The target was the Arc-like DNA-binding protein from Comamonas, possibly a single domain of it.

Target sequence: MEEKPRTTPYPLRMPDELRAQLEESAKLGARSLHAEIIARLEGTFSKTAASPAVDLSRTVQELESLQQLGTLNYELQRANYRMDTAKLQFSSAYAVLQKALGSGDKDAQEDASEKCSELQVKMNELSAEIAQLEEQIGRVHFDRKLNGLKELRDVQSVSASVDVRFKDQASKKASDH

Starting binder: SDEFRRRMARLRRELREHPSDAAVIRESLAFLSDAVNNGLAVKYPEVMDFKSELLDVVRKLAQ

This is the structural model for those sequences.
């Protein structure tokens, strides 16, 4: 005969970033960090046991958003390649400038300085393009996460009980009043 | 890495051999989603080929 022992604390070390994410989520859900962790772990087992086999419509939507991300990632790769190329060209032009400064050749100094300036402008423009692409990629990820939440809400509106895995921000605002 | 390509090759083979198997479809989607989310589709272009193959399979099942 085996009786279940009283639950004892289990020491768990977390990466700081993971802990911060869990603390923020617990705060939004108005519960302790401990409760947040337990609910997420229990939800993992419950989701596996209760999940439908395949949602074909959702799968098509996800695969289509992966195509959008693939396109943006390709464009980001191209922009990074152009940036790496510009950096190498700048290093070469800068070495020529240093030689010209050492030799006192004024025409060579001016030519190399102008090339360095042209390449710096190009690198600034590429940096802005890269930042824009990274922002667009982030928006696609955010929209995918948001659409997943909308679909859970739609299922729940068929009179299923509210649980901690599907928190509505309107519920949080109501409690603040 | 070699392990990443081996996992992908196995999943692509299983998808060809069992295109209506729900577990194969779920595992393939999870693999592809993780790979694209981590930027691996850039390093391994065949990830997008696999994505297209899975999309074709799923569209046929959905009509």
């Amino acid at each position: 005969m085996e009786e279940k022992p009283r639950t004892t604390p289990y020491p768990l070390r977390m990466p700081d970033e993971l802990r911060a994410q869990l603390e923020e989520s617990a705060k939004l859900g108005a519960r302790s960090l401990h409760a947040e962790i337990i609910a997420r772990l229990e939800g993992t087992f419950s989701k596996t046991a209760a999940s439908p086999a395949v949602d074909l419509s959702r799968t098509v939507q996800e695969l289509e958003s992966l195509q959008q991300l693939g396109t943006l990632n390709y464009e980001l790769q191209r922009a990074n390649y152009r940036m790496d190329t510009a950096k190498l060209q700048f290093s070469s032009a800068y070495a020529v400038l240093q030689k010209a400064l050492g030799s006192g050749d004024k025409d060579a100094q001016e030519d190399a300085s102008e090339k360095c300036s042209e390449l710096q402008v190009k690198m600034n423009e590429l940096s802005a393009e890269i930042a824009q692409l990274e922002e667009q990629i982030g928006r696609v990820h955010f929209d995918r996460k948001l659409n997943g939440l909308k679909e859970l809400r739609d299922v729940q509106s068929v009179s299923a009980s509210v649980d901690v895995r599907f928190k509505d921000q309107a519920s949080k605002k109501a409690s603040d009043h | 890495s070699d392990e990443f390509r081996r996992r992908m090759a196995r999943l692509r083979r299983e998808l060809r051999e069992h295109p209506s198997d729900a577990a194969v479809i779920r595992e393939s989607l999870a693999f592809l989603s993780d790979a694209v989310n981590n930027g691996l589709a850039v390093k391994y272009p065949e990830v997008m080929d696999f994505k297209s193959e899975l999309l074709d399979v799923v569209r046929k099942l959905a009509q």

All structures and binding effects described here were inferred by computation, not observed in experiments.

## Round 1: N37L and M48Q

The N37L/M48Q variant was predicted to bind worse than the starting design, which remained the reference, the best design so far. Binder N37, on helix 2, had rested against target H141 and hydrogen-bonded to R144, while binder M48, on helix 3, had lain against target Q67 and G70. Leucine removed a polar group at one site and glutamine added one at the other. The variant could not be placed reliably on the target, and the two effects could not be separated.

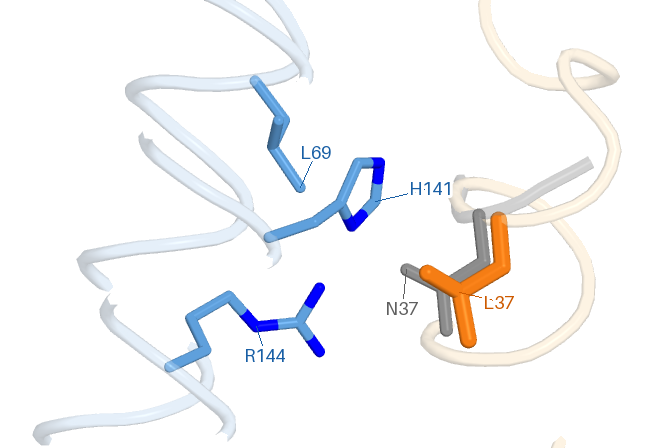
N37L beside target L69, H141 and R144, overlaid on the earlier pose, with the old side chain gray, the new one orange and target residues blue. Dashes in these pictures mark polar contacts in a single prediction; the description keeps to bonds found in a majority of the models.

## Round 2: M48F

M48F seemed to diminish predicted affinity and was discarded. Again no trustworthy binding pose emerged. Glycine has no side chain, so target G70 leaves a shallow space on its helix next to Q67. A flexible methionine could plausibly settle there more easily than a rigid aromatic ring.

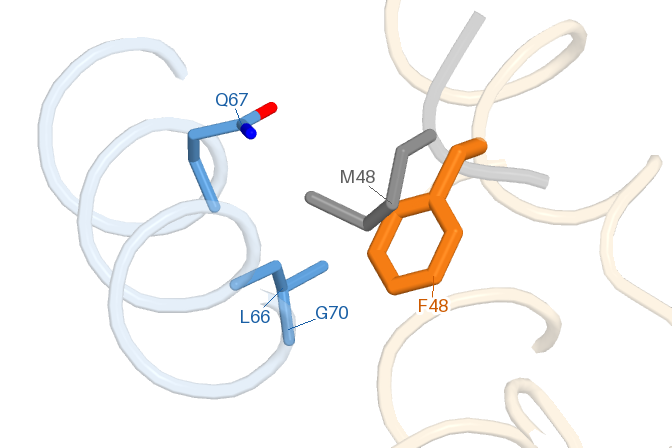
M48F with target L66, Q67 and G70.

## Round 3: K51F

K51F left the binder about as potent as the reference in the prediction and was not kept. On helix 3, phenylalanine met target L63, L66 and Q67 as lysine had, but could not hydrogen-bond to Q67. The pose shifted: binder V58 reached target V60, binder L29 left target T59, and binder S33 and N37 lost their hydrogen bonds to target R144. Any benefit from the nonpolar ring may have been offset by these losses.

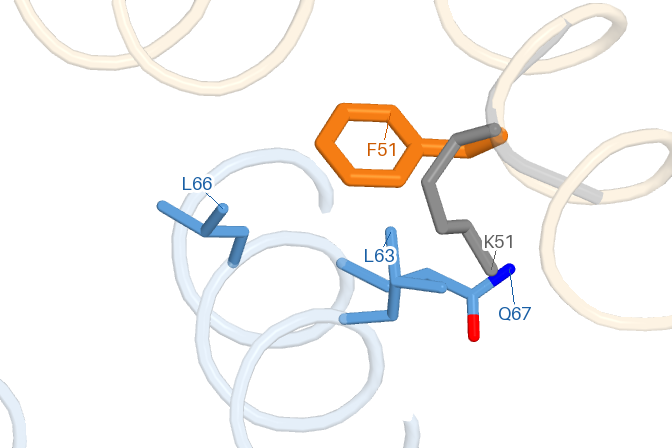
K51F with target L63, L66 and Q67.

## Round 4: A22P and A62M

The predicted affinity of A22P with A62M was an improvement, and this variant became the reference. Binder A22, early in helix 2, had only grazed target V54, and proline made no persistent contact. Near the end of helix 3, methionine lay against target L56 as alanine had, and the overall pose moved. The longer side chain may have covered that leucine better, while proline may have steadied the start of its helix, but neither substitution was tested alone.

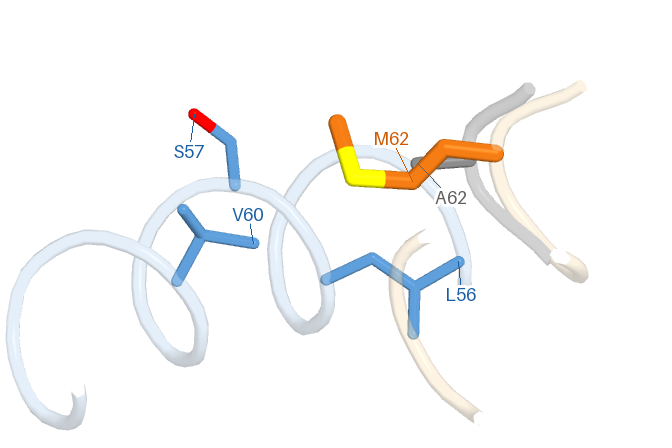
A62M with target L56, S57 and V60.

## Round 5: L61Q

When L61Q was introduced, the modelled complex was about as tight as before, so leucine stayed. In the reference, this helix 3 residue only brushed target L56, and glutamine did the same, while neighboring binder M62 picked up target S57. A position so peripheral apparently had little need to be hydrophobic.

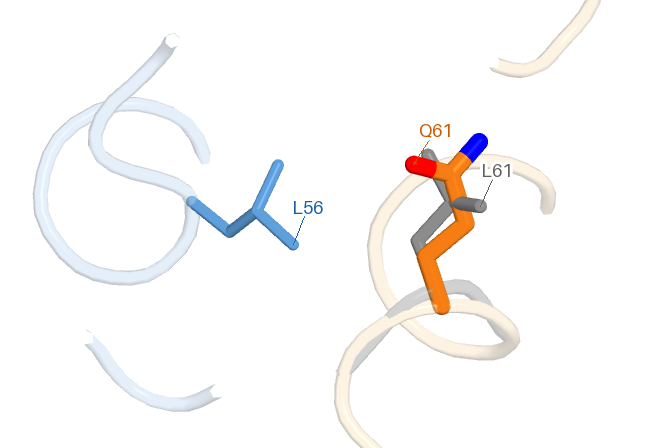
L61Q with target L56.

## Round 6: L29Y and L32S

The L29Y/L32S variant was dropped, with far weaker predicted binding. On helix 2, binder L29 had fitted against target T59, E62 and L63, and binder L32 had lightly touched target L63 and L66. No dependable pose was found for the variant. Tyrosine may have crowded the interface, or serine may have removed nonpolar bulk that supported the binder's fold.

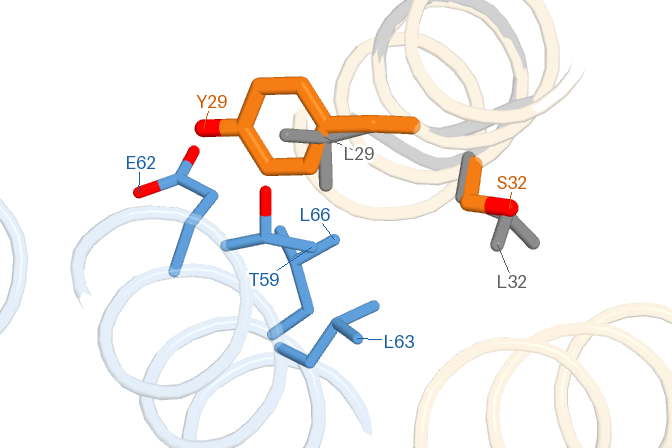
L29Y and L32S with target T59, E62, L63 and L66, overlaid on the earlier pose.

## Round 7: R26K and L54N

R26K with L54N appeared to lower predicted affinity, and neither was retained. On helix 2, R26 had lacked a stable partner, whereas lysine reached target V54. On helix 3, asparagine still met target L63, and in the shifted pose binder V58 gained target V60. Added contacts therefore did not guarantee a gain. Putting a polar amide against a leucine was a plausible cost, although the paired change left this unproven.

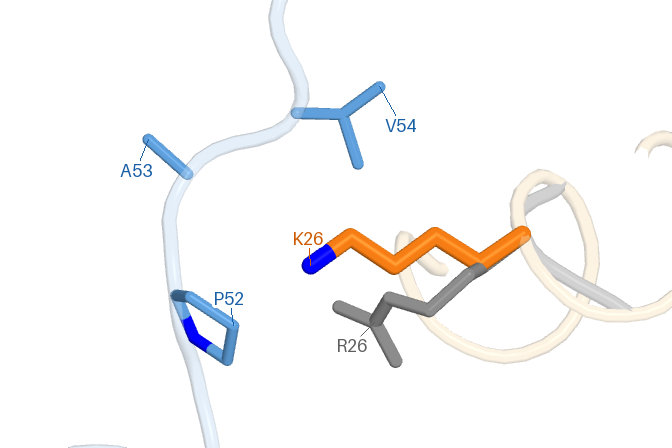
R26K with target P52, A53 and V54.

## Round 8: K51I

K51I made the binder more potent in the prediction and entered the reference. Lysine had contacted target L63 and Q67, hydrogen-bonding to the latter; isoleucine sat against L66 and Q67 instead. Binder S52 took over the hydrogen bond to Q67, and binder V58 and M62 gained target V60 and S57, respectively, although binder S33 lost its bonds to target E62 and R144. Since phenylalanine had brought no gain, the compact, branched shape of isoleucine probably mattered along with its hydrophobicity.

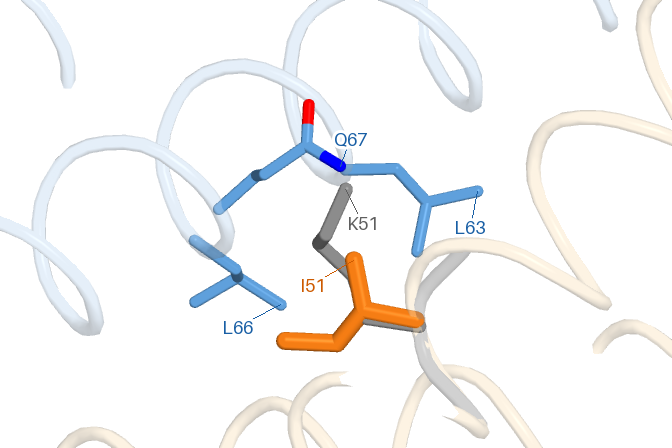
K51I with target L63, L66 and Q67.

## Round 9: N37L

The affinity computed for N37L alone exceeded that of the reference, and the substitution was carried forward. Asparagine had hydrogen-bonded to target R144, whereas leucine made only glancing contact with target L69, H141 and R144. These contacts did not readily explain the gain, though leucine does favor a helix more than asparagine does. The result cast suspicion on M48Q in round 1, with the caveat that the rest of the binder had since changed.

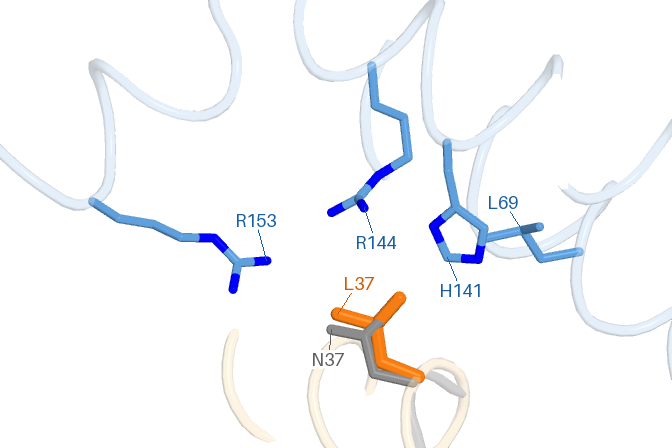
N37L with target L69, H141, R144 and R153.

## Round 10: L37M

With L37M in place, the predicted strength of the complex was essentially unchanged, and leucine was retained. Methionine packed more fully against target L69 and H141, and binder L61 settled against target L56. Closer packing at this site evidently offered no clear advantage.

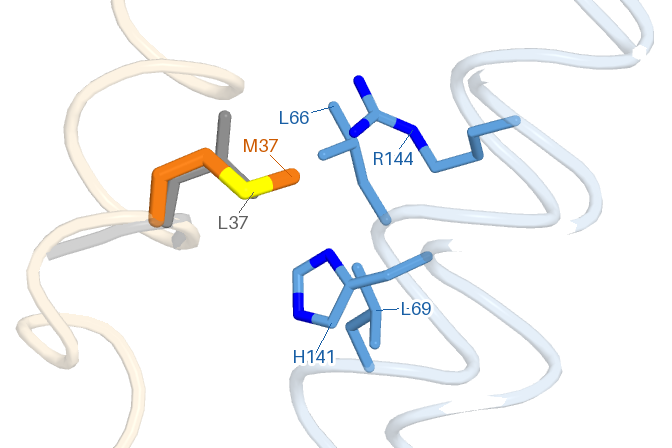
L37M with target L66, L69, H141 and R144.

## Round 11: L55K

The L55K variant showed neither gain nor loss in predicted binding and was set aside. Leucine, on helix 3, had covered target V60 and L63. Lysine kept L63, gave up V60 and hydrogen-bonded to target Q67. Its hydrocarbon stem could partly stand in for leucine, and the new polar contact may have made up the difference.

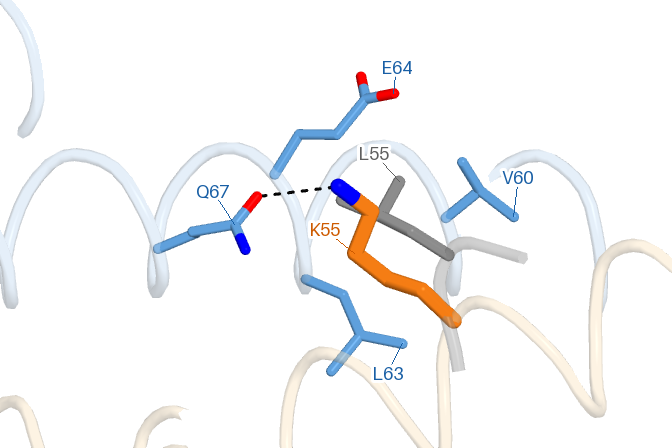
L55K with target V60, L63, E64 and Q67.

## Round 12: P22Y

P22Y seemed to leave predicted affinity intact, so the reference kept proline. Proline had skimmed target loop residues P52 and V54, while the larger tyrosine reached L56. Binder V58 and M62 already contacted that leucine, which may explain why further coverage added little.

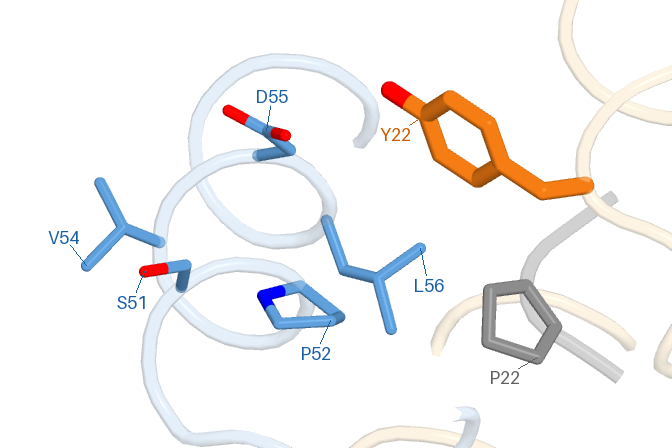
P22Y with target S51, P52, V54, D55 and L56.

## Round 13: L37D and I51T

L37D with I51T rendered the binder less potent in the prediction, and the pair was rejected. Aspartate formed a salt bridge with target R144, but threonine only grazed target L63, L66 and Q67, where isoleucine had been seated against the last two. Binder V42 also lost target Q77, while binder L55 and M62 gained target E64 and V60, respectively. Threonine is branched like isoleucine but smaller and polar, so it may have filled the site poorly.

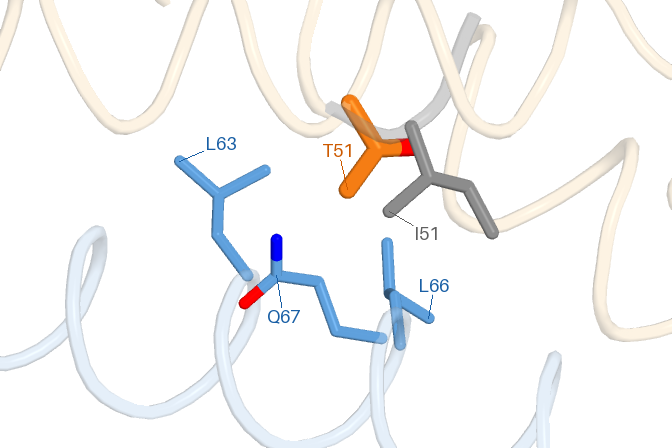
I51T with target L63, L66 and Q67.

## Round 14: L37V

Predicted affinity for L37V showed no real departure from the reference, which stood. The shorter valine kept only a faint contact with target R144, losing L69 and H141, and binder S33 regained its hydrogen bond to R144. Leucine's light contacts thus appeared replaceable.

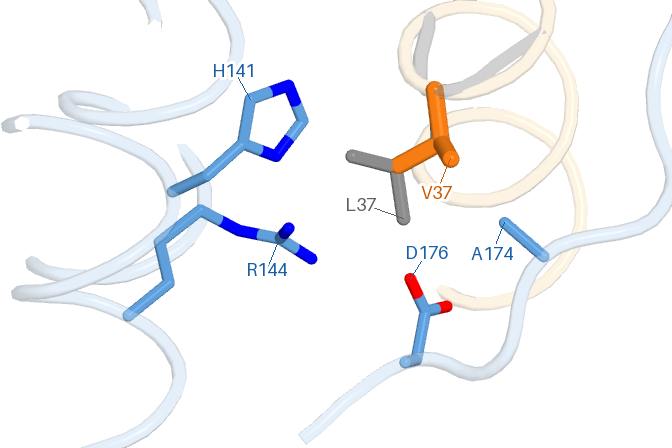
L37V with target H141, R144, A174 and D176.

## Round 15: L37D

When L37D was introduced alone, the modelled complex was about as tight as the reference, and leucine again stayed. Aspartate traded leucine's light contacts for a salt bridge to target R144, which also hydrogen-bonded to binder S33. Position 37 therefore accepted a negative charge as well as several nonpolar residues, so hydrophobicity alone could not explain round 9. The result also pointed to I51T as the likely liability in round 13.

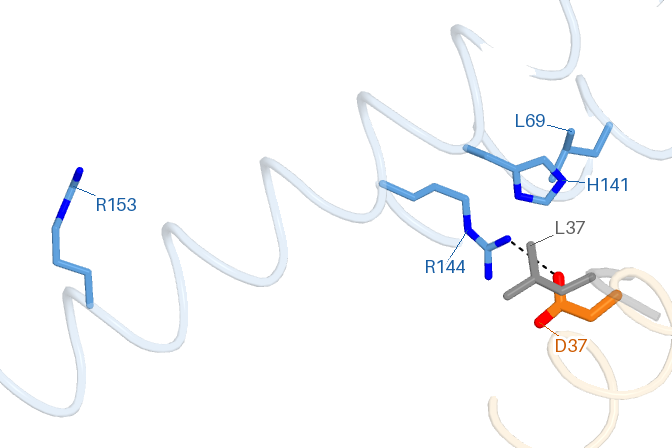
L37D with target L69, H141, R144 and R153.

## Round 16: L29A and S52A

The L29A/S52A variant was predicted to bind about as well as the reference and was not adopted. Alanine at binder position 29 lost the packing against target E62 and L63, and alanine at 52 lost the hydrogen bond to target Q67. Neither interaction seemed essential. Alanine's strong preference for helices may have offered some compensation.

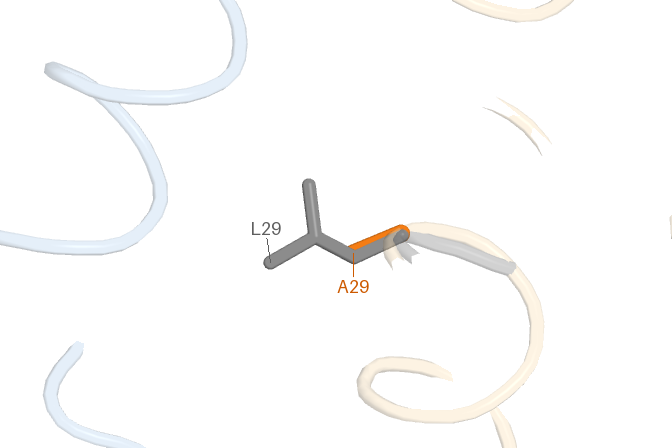
L29A, with no target residue near enough to be drawn.

## Round 17: V36L

V36L appeared to weaken predicted binding and was discarded. On helix 2, valine had fitted against both target L66 and L69, but leucine kept only L66. New contacts from binder L37 to target R144 and from binder M62 to target V60 did not rescue it. Both side chains are hydrophobic, so the loss probably reflected size and shape.

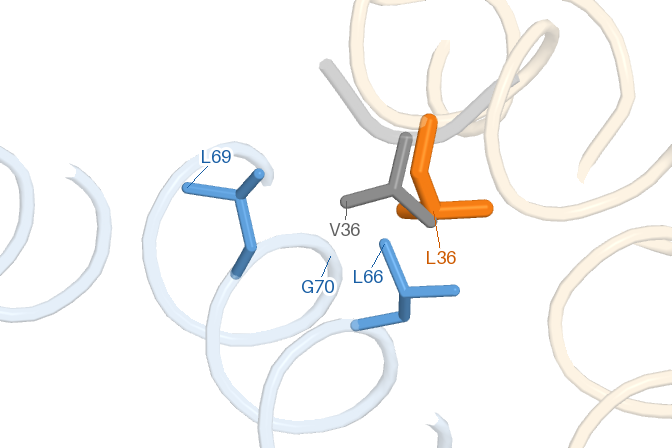
V36L with target L66, L69 and G70.

## Round 18: L32N and I51K

L32N with I51K left the binder far less potent in the prediction, and the reference stood. Asparagine lost leucine's slight contact with target L63 and only brushed L66. Lysine met target L63, L66 and Q67 and reclaimed the hydrogen bond to Q67 from binder S52. Binder V58 lost target V60, while binder I25, L37 and L61 gained contacts. Undoing round 8 probably accounted for part of the decline. However, both of the large losses involved a polar replacement for binder L32, hinting at a structural role that was never tested in isolation.

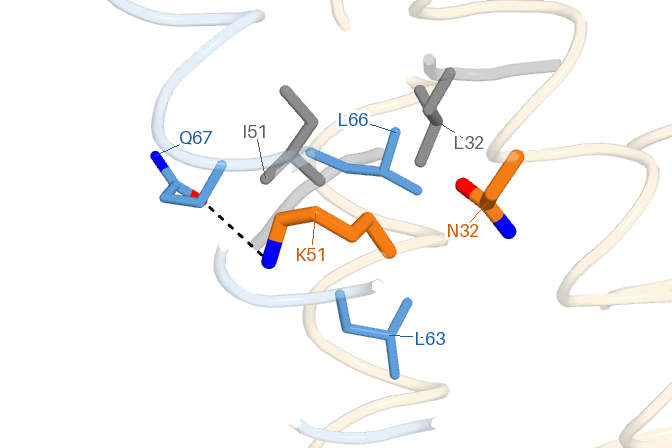
I51K and L32N with target L63, L66 and Q67.

## The final design and the target's preferences

The best design was the reference established in round 9, carrying A22P, N37L, K51I and A62M. It was predicted to bind far better than the starting design, with a confidently modelled interface.

Final binder: SDEFRRRMARLRRELREHPSDPAVIRESLAFLSDAVLNGLAVKYPEVMDFISELLDVVRKLMQ

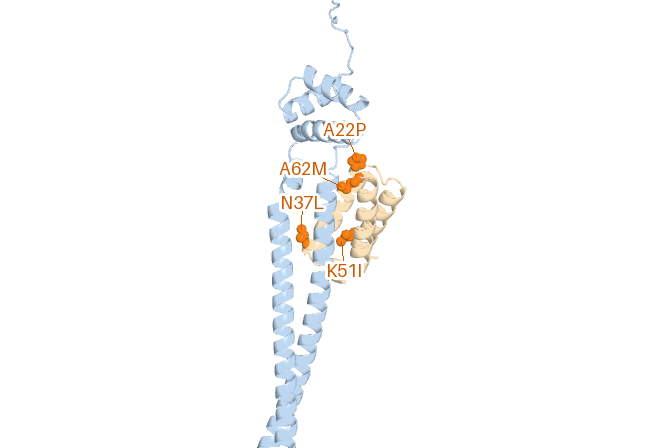
The whole final complex, with the target pale blue, the binder pale orange and side chains that differ from the start as orange spheres.

The predictions favored nonpolar side chains of well-matched size along the target helix bearing L56, V60, L63, L66 and L69. The clearest preferences were for binder V36 against target L66 and L69, binder M48 against target Q67 and G70, and binder I51 against target L66 and Q67. Binder L54, L55, V58 and M62 continued this surface toward target L56. A salt bridge from binder R59 to target E64, and packing of binder V42 on target N73 and Q77, were present in both the starting and final designs but were never tested by substitution.

There was more freedom at binder positions 22 and 61, and position 55 accepted lysine. Position 37 did comparably with leucine, methionine, valine or aspartate, and leucine was favored over asparagine. Positions 29 and 52 tolerated alanine together.

The predictions argued against leucine at binder position 36, phenylalanine at 48, and threonine or a return to lysine at 51. Less certainly, because the evidence came from paired substitutions, they discouraged tyrosine at 29 and polar residues at 32, 48 and 54. Overall, they favored a close fit at the central positions over extra bulk or additional polar contacts.